Swaps in a nanobody against a YtkA-like domain

The target is a YtkA-like domain-containing protein from Gemmatimonadota: MNPHGRMATLLLLSTLFAGGCRGEMETGDPGLILDLAISPTPPAVGQARLIISLEDSAGAPVDGAEILVEGNMSHAGMAPVVDTALAEGPGRYGIADFRFTMAGDWVLTLRATLPDGRWVQAGKATNVVGDMGGGR

The starting nanobody, numbered sequentially like the target: DVQLQASGGGSVQAGGSLRLSCVASQNLSSDTDVGWYRQVPGSQRERVALISSLKIYYAGSVEGRFTISRDNAKNSIYLQMNNLKPEDSAVYYCRAKKYDTYWGQGTQVTVSS

Structure prediction before any mutation:
């Protein structure tokens, strides 16, 4: 069982941010920029570290966001993996133990929400390799 | 500690082109975000273009006219600016960001009508 999320909530969130029936995804406030680094690169089945930054249109760090990360495989039928990032410094957030549950092609969707109601969403495709170095 | 040296600004007639260059004093890893920002006196600095790990971003006012690129072998970041307009006149700053943020000193672009 994935301890990090609820499948029903993730499906609803993904549907809301996928831009409805036309497939166009709403990205939120164009003045906010999310960025994501994943370690290791490429990630493998098991633990990965996500490093996330949020900044405004002037390039200044933006603190105080709630950042939700949802990982889905590109195929139907997988339960999504959900986690919330922790603040790690000015405009920096992280997930130390994001778990990729299967090898294959994944899309990570990040949604940052600020207390004042501003938000931004971004996605990153990544391939997750099987058989992590060092085995099980 | 990274130093960024921006160059390539100057004066040009509307409809012209310029290419800005920014050289870093140290190697930039491929996952370092690189970008160009601009500022006119009395206004907030604004993002013009950014290469991030997620995508390449452009301000709406420059999309289709400007192209950001990088050459990691030369520790260089470029901004090709085509079909320039008077409203593009500003000081342009390059930026590199991974854990820390580094700014260049800026290069002036002046577009006359």
């Amino acid at each position: 069982m994935n301890p990090h999320g609820r499948m029903a909530t993730l499906l609803l969130l993904s549907t809301l941010f996928a831009g409805g029936c036309r497939g166009e995804m709403e990205t939120g406030d164009p003045g906010l920029i999310l960025d994501l680094a994943i370690s290791p690169t490429p990630p493998a089945v098991g633990q990965a570290r996500l490093i996330i930054s949020l900044e405004d249109s002037a390039g200044a760090p933006v603190d105080g966001a709630e950042i939700l990360v949802e990982g889905n495989m590109s195929h139907a039928g997988m339960a999504p993996v959900v986690d919330t990032a922790l603040a790690e410094g000015p405009g920096r957030y992280g997930i130390a133990d994001f778990r990729f549950t299967m090898a294959g092609d994944w899309v990570l969707t990040l949604r940052a929400t600020l207390p004042d109601g501003r938000w931004v969403q971004a996605g990153k495709a990544t391939n997750v390799v099987g058989d992590m170095g060092g085995g099980r | 500690d990274v130093q960024l040296q921006a160059s390539g600004g100057g004066s040009v007639q509307a409809g012209g082109s310029l290419r800005l260059s920014c050289v870093a004093s140290q190697n930039l890893s491929s996952d370092t975000d690189v970008g160009w920002y601009r500022q006119v006196p009395g206004s907030q600095r604004e993002r013009v273009a950014l290469i991030s790990s997620l995508k390449i971003y452009y301000a709406g006012s420059v999309e289709g006219r400007f192209t950001i690129s990088r050459d990691n072998a030369k520790n260089s970041i470029y901004l090709q600016m085509n079909n320039l307009k008077p409203e593009d006149s500003a000081v342009y700053y390059c930026r590199a960001k991974k854990y820390d943020t580094y700014w260049g000193q800026g290069t002036q672009v002046t577009v006359s009508s």

All structures and outcomes here come from comparing computed predictions, and none from measurement.

1. Q: In what direction, if any, would swapping binder tyrosine 57 to histidine move predicted binding? A: Neither way; it stays about level. In the CDR2 loop, Tyr57 packs against target Ile33 and hydrogen-bonds to the backbone of target Leu34. Histidine keeps the packing and bonds to target Glu26 instead, apparently an even trade. The starting design stays.

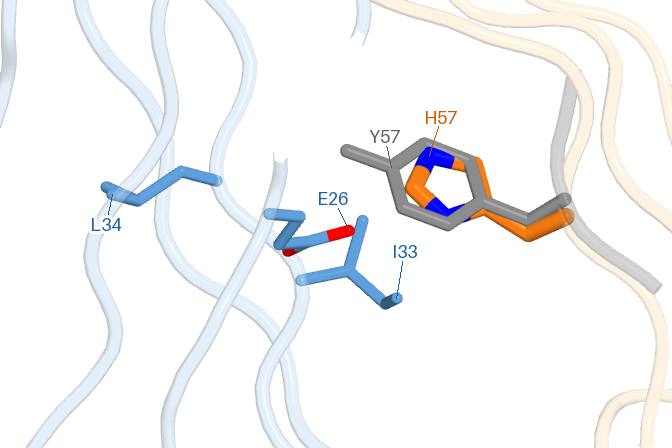
Tyrosine 57 to histidine near target Glu26, Ile33 and Leu34, with the old side chain gray, the new one orange and the target's residues blue. Dashes in these pictures mark polar contacts in a single prediction; the discussion ignores those that don't recur across predictions.

2. Q: Does swapping binder serine 53 to methionine and tyrosine 57 to leucine leave binding intact? A: No, predicted binding weakens, and the mutant has no reliable placement. Ser53, in CDR2, hydrogen-bonds with target Asp35, Leu36 and Lys124. Methionine lacks its hydroxyl, which may matter, but the blame cannot be divided between the swaps.

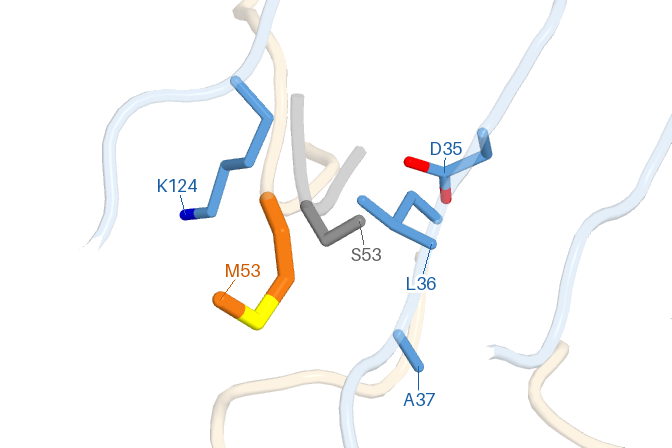
Serine 53 to methionine, with target Asp35, Leu36 and Lys124.

3. Q: If we swap binder serine 52 to aspartate, should we expect improvement? A: No, expect a decline. Ser52, in CDR2, only grazes target Asp35. The mutant's position is uncertain, but repulsion between neighbouring acids is a plausible cause.

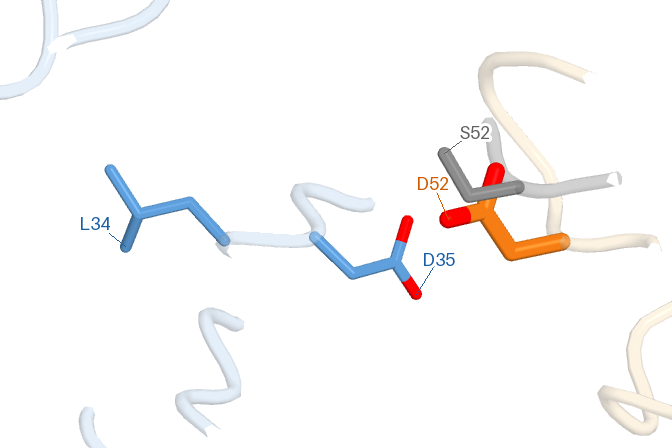
Serine 52 to aspartate, with target Leu34 and Asp35.

4. Q: If binder tyrosine 57 went to phenylalanine and lysine 97 to threonine, would binding suffer? A: Yes, severely in the prediction, which finds no convincing arrangement. Phenylalanine lacks the hydroxyl of Tyr57, and Lys97, in CDR3, only brushes target Ser53 and Glu55. These contacts do not explain so large a drop.

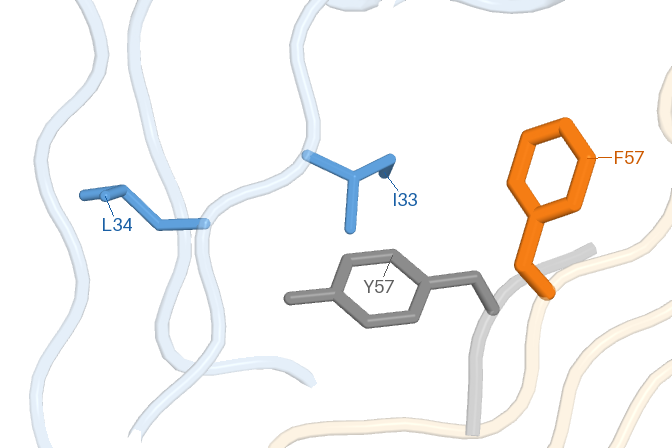
Tyrosine 57 to phenylalanine, with target Ile33 and Leu34.

5. Q: Is swapping binder aspartate 33 to lysine and lysine 98 to tyrosine tolerated without loss of affinity? A: No, predicted affinity falls. Asp33, in CDR1, sits near the like-charged target Asp35; lysine packs on that residue and forms a salt bridge with target Glu55. Tyr98, in CDR3, meets target Ala37. However, the binder shifts, losing the backbone bond from its Ser53 to target Lys124 and the packing of its Gln44 on target Ala58, which may outweigh the gains.

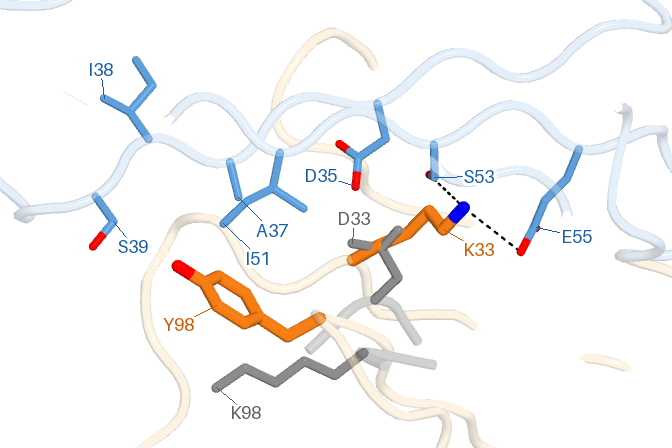
Aspartate 33 to lysine and lysine 98 to tyrosine, with target Asp35, Ala37, Ser53 and Glu55.

6. Q: Which way, if any, would binder tyrosine 57 to valine move predicted binding? A: It stays put. Valine still packs on target Ile33 but gives up the bond to target Leu34, while binder Lys97 gains one to target Ser53. The aromatic ring seems dispensable. The starting design remains the best design so far.

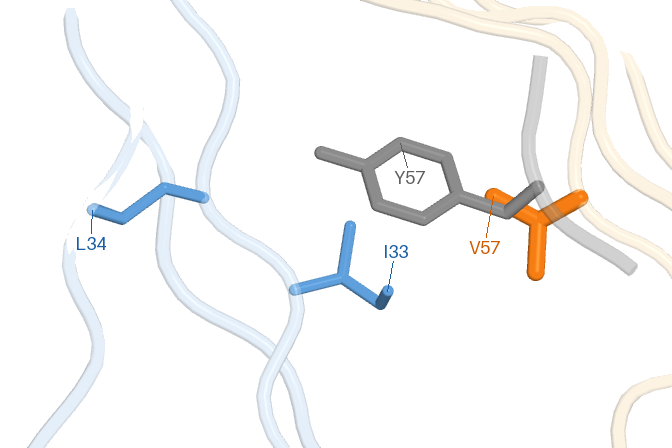
Tyrosine 57 to valine, with target Ile33 and Leu34.

7. Q: Does swapping binder serine 52 to glycine and serine 53 to asparagine leave binding intact? A: Yes, and predicted binding improves. Gly52 still just skims target Asp35. Asn53 keeps the hydrogen bonds to target Asp35 and Lys124, and trades the bond to target Leu36 for packing on Asp35 and Leu36. A slightly larger polar group may fit this strand more closely, though neither swap is tested alone. Both carry forward.

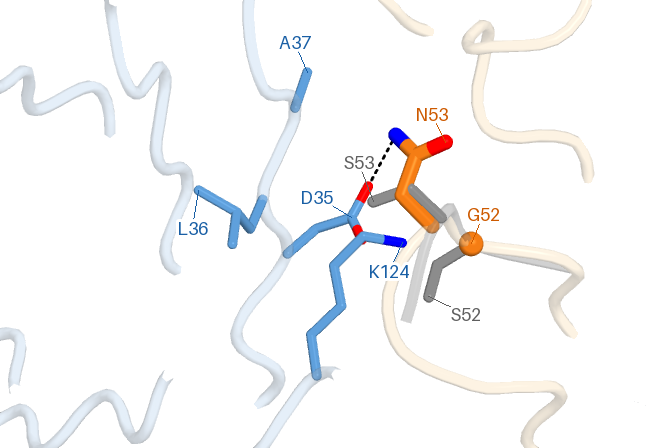
Serine 52 to glycine and serine 53 to asparagine, with target Asp35, Leu36 and Lys124.

8. Q: If we swap binder tyrosine 99 to serine, should we expect improvement? A: No, expect no meaningful change from the best design so far. Tyr99, in CDR3, rests on target Ile51, whereas serine only grazes target Arg92. That packing apparently adds little. The swap is not kept.

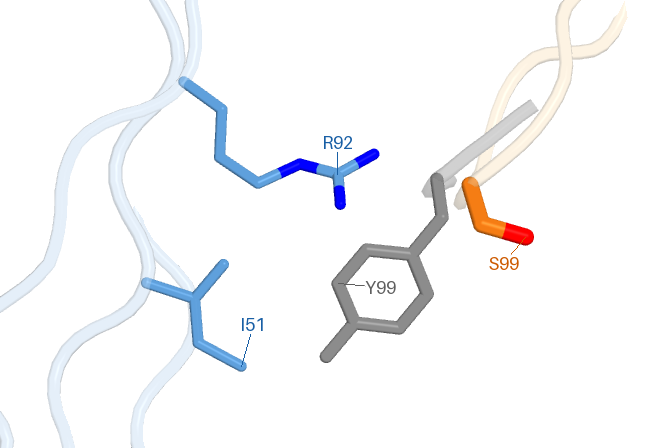
Tyrosine 99 to serine, with target Ile51 and Arg92.

9. Q: If binder glycine 52 went to tyrosine and leucine 54 to arginine, would binding suffer? A: Yes, predicted binding drops steeply, with no dependable placement. Leu54, in CDR2, packs against target Leu34, Asp35, Leu36 and Lys124, and its backbone bonds to Asp35. Both replacements are bulkier, and either could disrupt this fit.

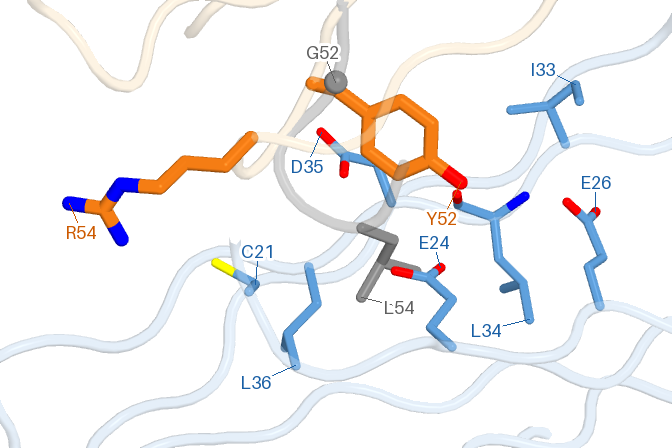
Glycine 52 to tyrosine and leucine 54 to arginine, laid onto the earlier design's pose, with target Leu34, Asp35 and Leu36.

10. Q: Is swapping binder leucine 50 to valine and tyrosine 99 to tryptophan tolerated without loss of affinity? A: No, modelled affinity declines. Trp99 keeps the packing on target Ile51, but Val50, in CDR2, loses a faint touch on target Ile33. Binder framework residues Arg45 and Arg47 lose their bonds to the backbone of target Ala58 and Asp56, respectively. That may cost more than binder Tyr57 recovers by bonding to target Leu34.

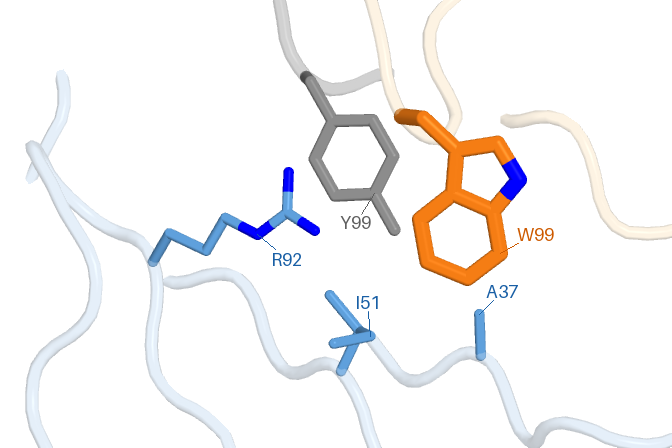
Tyrosine 99 to tryptophan, with target Ala37, Ile51 and Arg92.

11. Q: In what direction, if any, would binder leucine 54 to arginine alone move predicted binding? A: Sharply downward, and the complex no longer takes a clear shape. Leucine's contacts include the greasy target Leu34 and Leu36 and the positive target Lys124, probably poor company for a long, positive side chain.

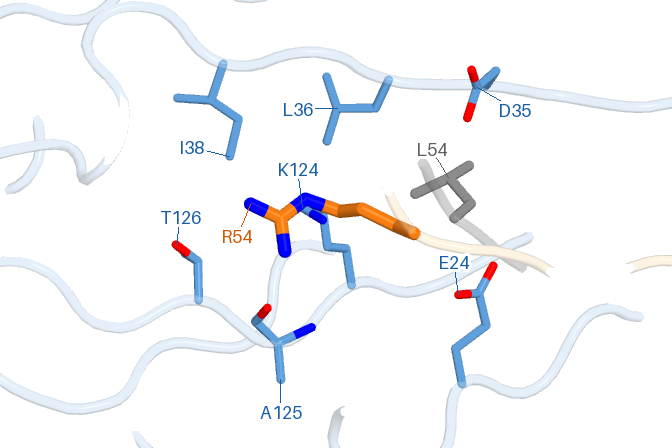
Leucine 54 to arginine, laid onto the earlier design's pose, with target Asp35, Leu36 and Lys124.

12. Q: Does swapping binder leucine 54 to arginine and tyrosine 57 to methionine leave binding intact? A: No, predicted binding is badly impaired and the placement is again doubtful. Arg54 does comparable harm alone, so we learn little about whether methionine can replace tyrosine against target Ile33.

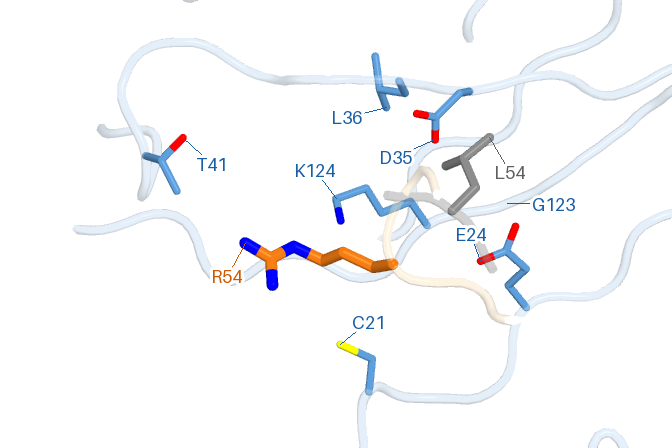
Leucine 54 to arginine, laid onto the earlier design's pose, with target Asp35, Leu36, Gly123 and Lys124.

13. Q: If we swap only binder glycine 52 to tyrosine, should we expect improvement? A: No, expect a large decline, with no trustworthy fit. Glycine hardly contacts target Asp35, yet there is probably no room beside it for a ring. Both swaps in mutant 9 are thus harmful alone.

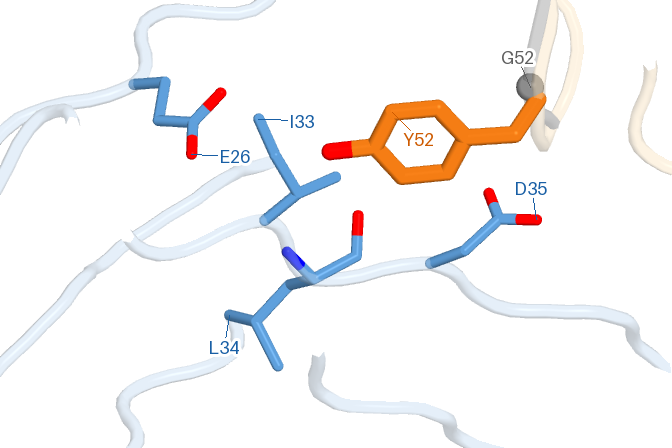
Glycine 52 to tyrosine, laid onto the earlier design's pose, with target Ile33, Leu34 and Asp35.

14. Q: If binder lysine 55 went to glycine, would binding suffer? A: No, it is predicted to improve. Lys55, in CDR2, packs on target Glu26 and forms a salt bridge with it, while glycine makes no lasting contact. The contacts do not explain the gain; glycine may let the loop turn more easily. This mutant becomes the best design so far.

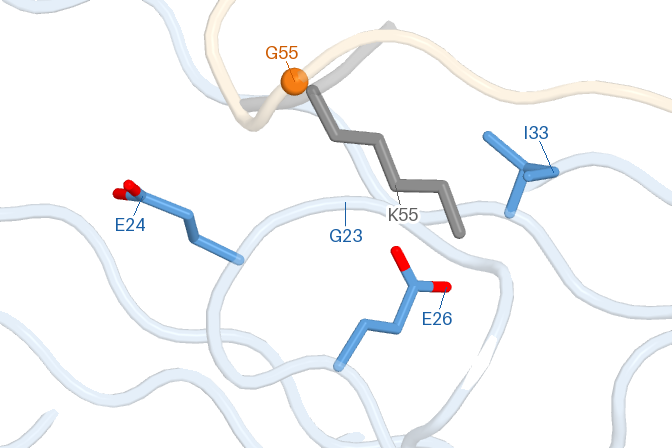
Lysine 55 to glycine, with target Glu24, Glu26 and Ile33.

15. Q: Is swapping binder leucine 54 to tyrosine and tyrosine 99 to methionine tolerated without loss of affinity? A: No, much predicted affinity is lost. Tyr54 packs on target Leu36 and Ile38, abandoning Leu34, Asp35 and Lys124, and binder Asn53 also lets go of target Asp35. Met99 only brushes target Arg92, where tyrosine had been packing. Since position 99 tolerates serine, Tyr54 is the likelier cause, though it is not isolated.

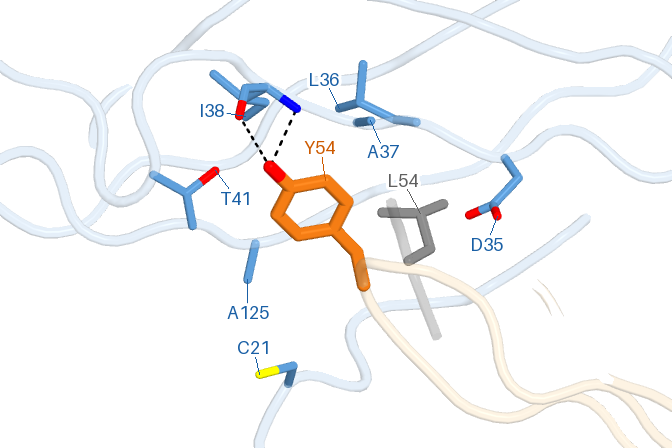
Leucine 54 to tyrosine, with target Asp35, Leu36 and Ile38.

16. Q: Which way, if any, would binder arginine 95 to glutamine move predicted binding? A: Steeply downward. Arg95, in CDR3, forms a salt bridge with target Glu55, which the shorter, neutral glutamine hardly reaches. New hydrogen bonds from binder Tyr37 to target Glu55 and binder Lys97 to target Ser53 do not compensate, suggesting that this charge pair is an anchor.

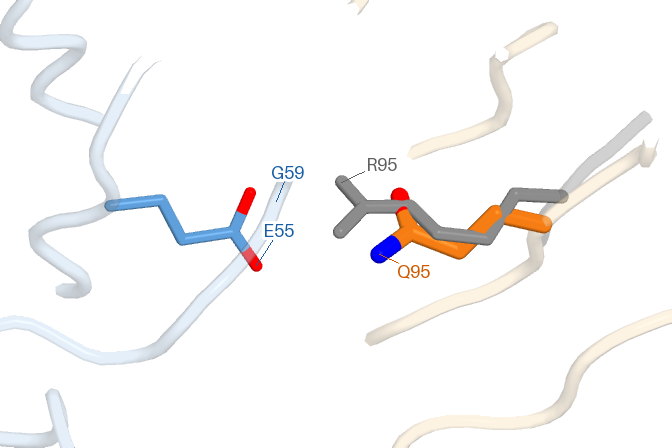
Arginine 95 to glutamine, with target Glu55 and Gly59.

17. Q: Does swapping binder aspartate 33 to asparagine and aspartate 100 to asparagine leave binding intact? A: Yes, and predicted binding strengthens. Asn33 replaces a like-charge encounter with a hydrogen bond to target Asp35. Position 100, in CDR3, has no steady contact before or after. Relief at position 33 is the natural inference, but the swaps are only tested together. Both are kept.

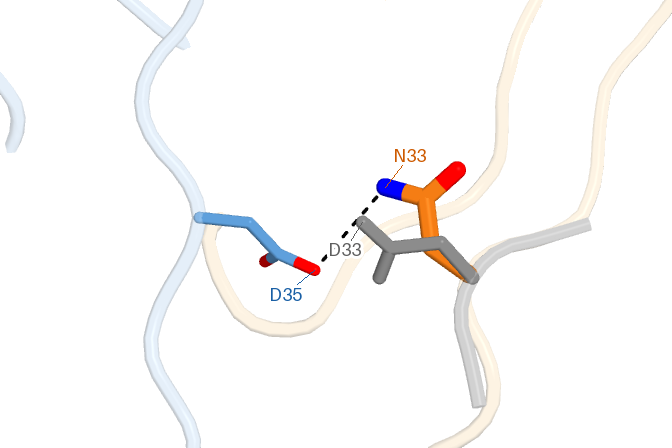
Aspartate 33 to asparagine, with target Asp35.

The best design overall carries Asn33, Gly52, Asn53, Gly55 and Asn100. It is predicted to bind far better than the start, with moderate confidence in its interface: DVQLQASGGGSVQAGGSLRLSCVASQNLSSDTNVGWYRQVPGSQRERVALIGNLGIYYAGSVEGRFTISRDNAKNSIYLQMNNLKPEDSAVYYCRAKKYNTYWGQGTQVTVSS

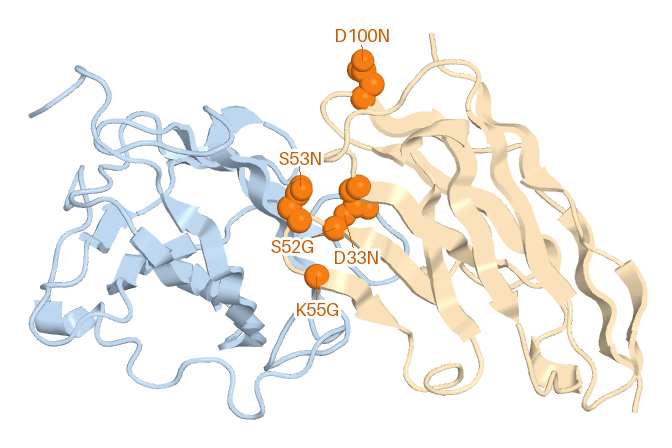
The final complex, with the target pale blue, the binder pale orange and side chains that differ from the start as orange spheres.

What does this target want? Along its Leu34 to Leu36 strand and at its Lys124, the predictions favor leucine at binder position 54, with neutral hydrogen-bonding side chains such as asparagine at 53 and 33 facing target Asp35. At target Glu55 they favor a positive charge from binder Arg95, joined in the final design by Lys97. Binder framework residues Tyr37, Gln44 and Arg47 hold the target's Asp56 to Gly59 loop, though none is swapped here.

The predictions also favor a small residue at binder position 52 and glycine at 55. Position 57 accepts tyrosine, histidine or valine against target Ile33, and 99 can shrink to serine. They argue against bulk or an acid at 52, arginine and probably tyrosine at 54, and removing the charge at 95.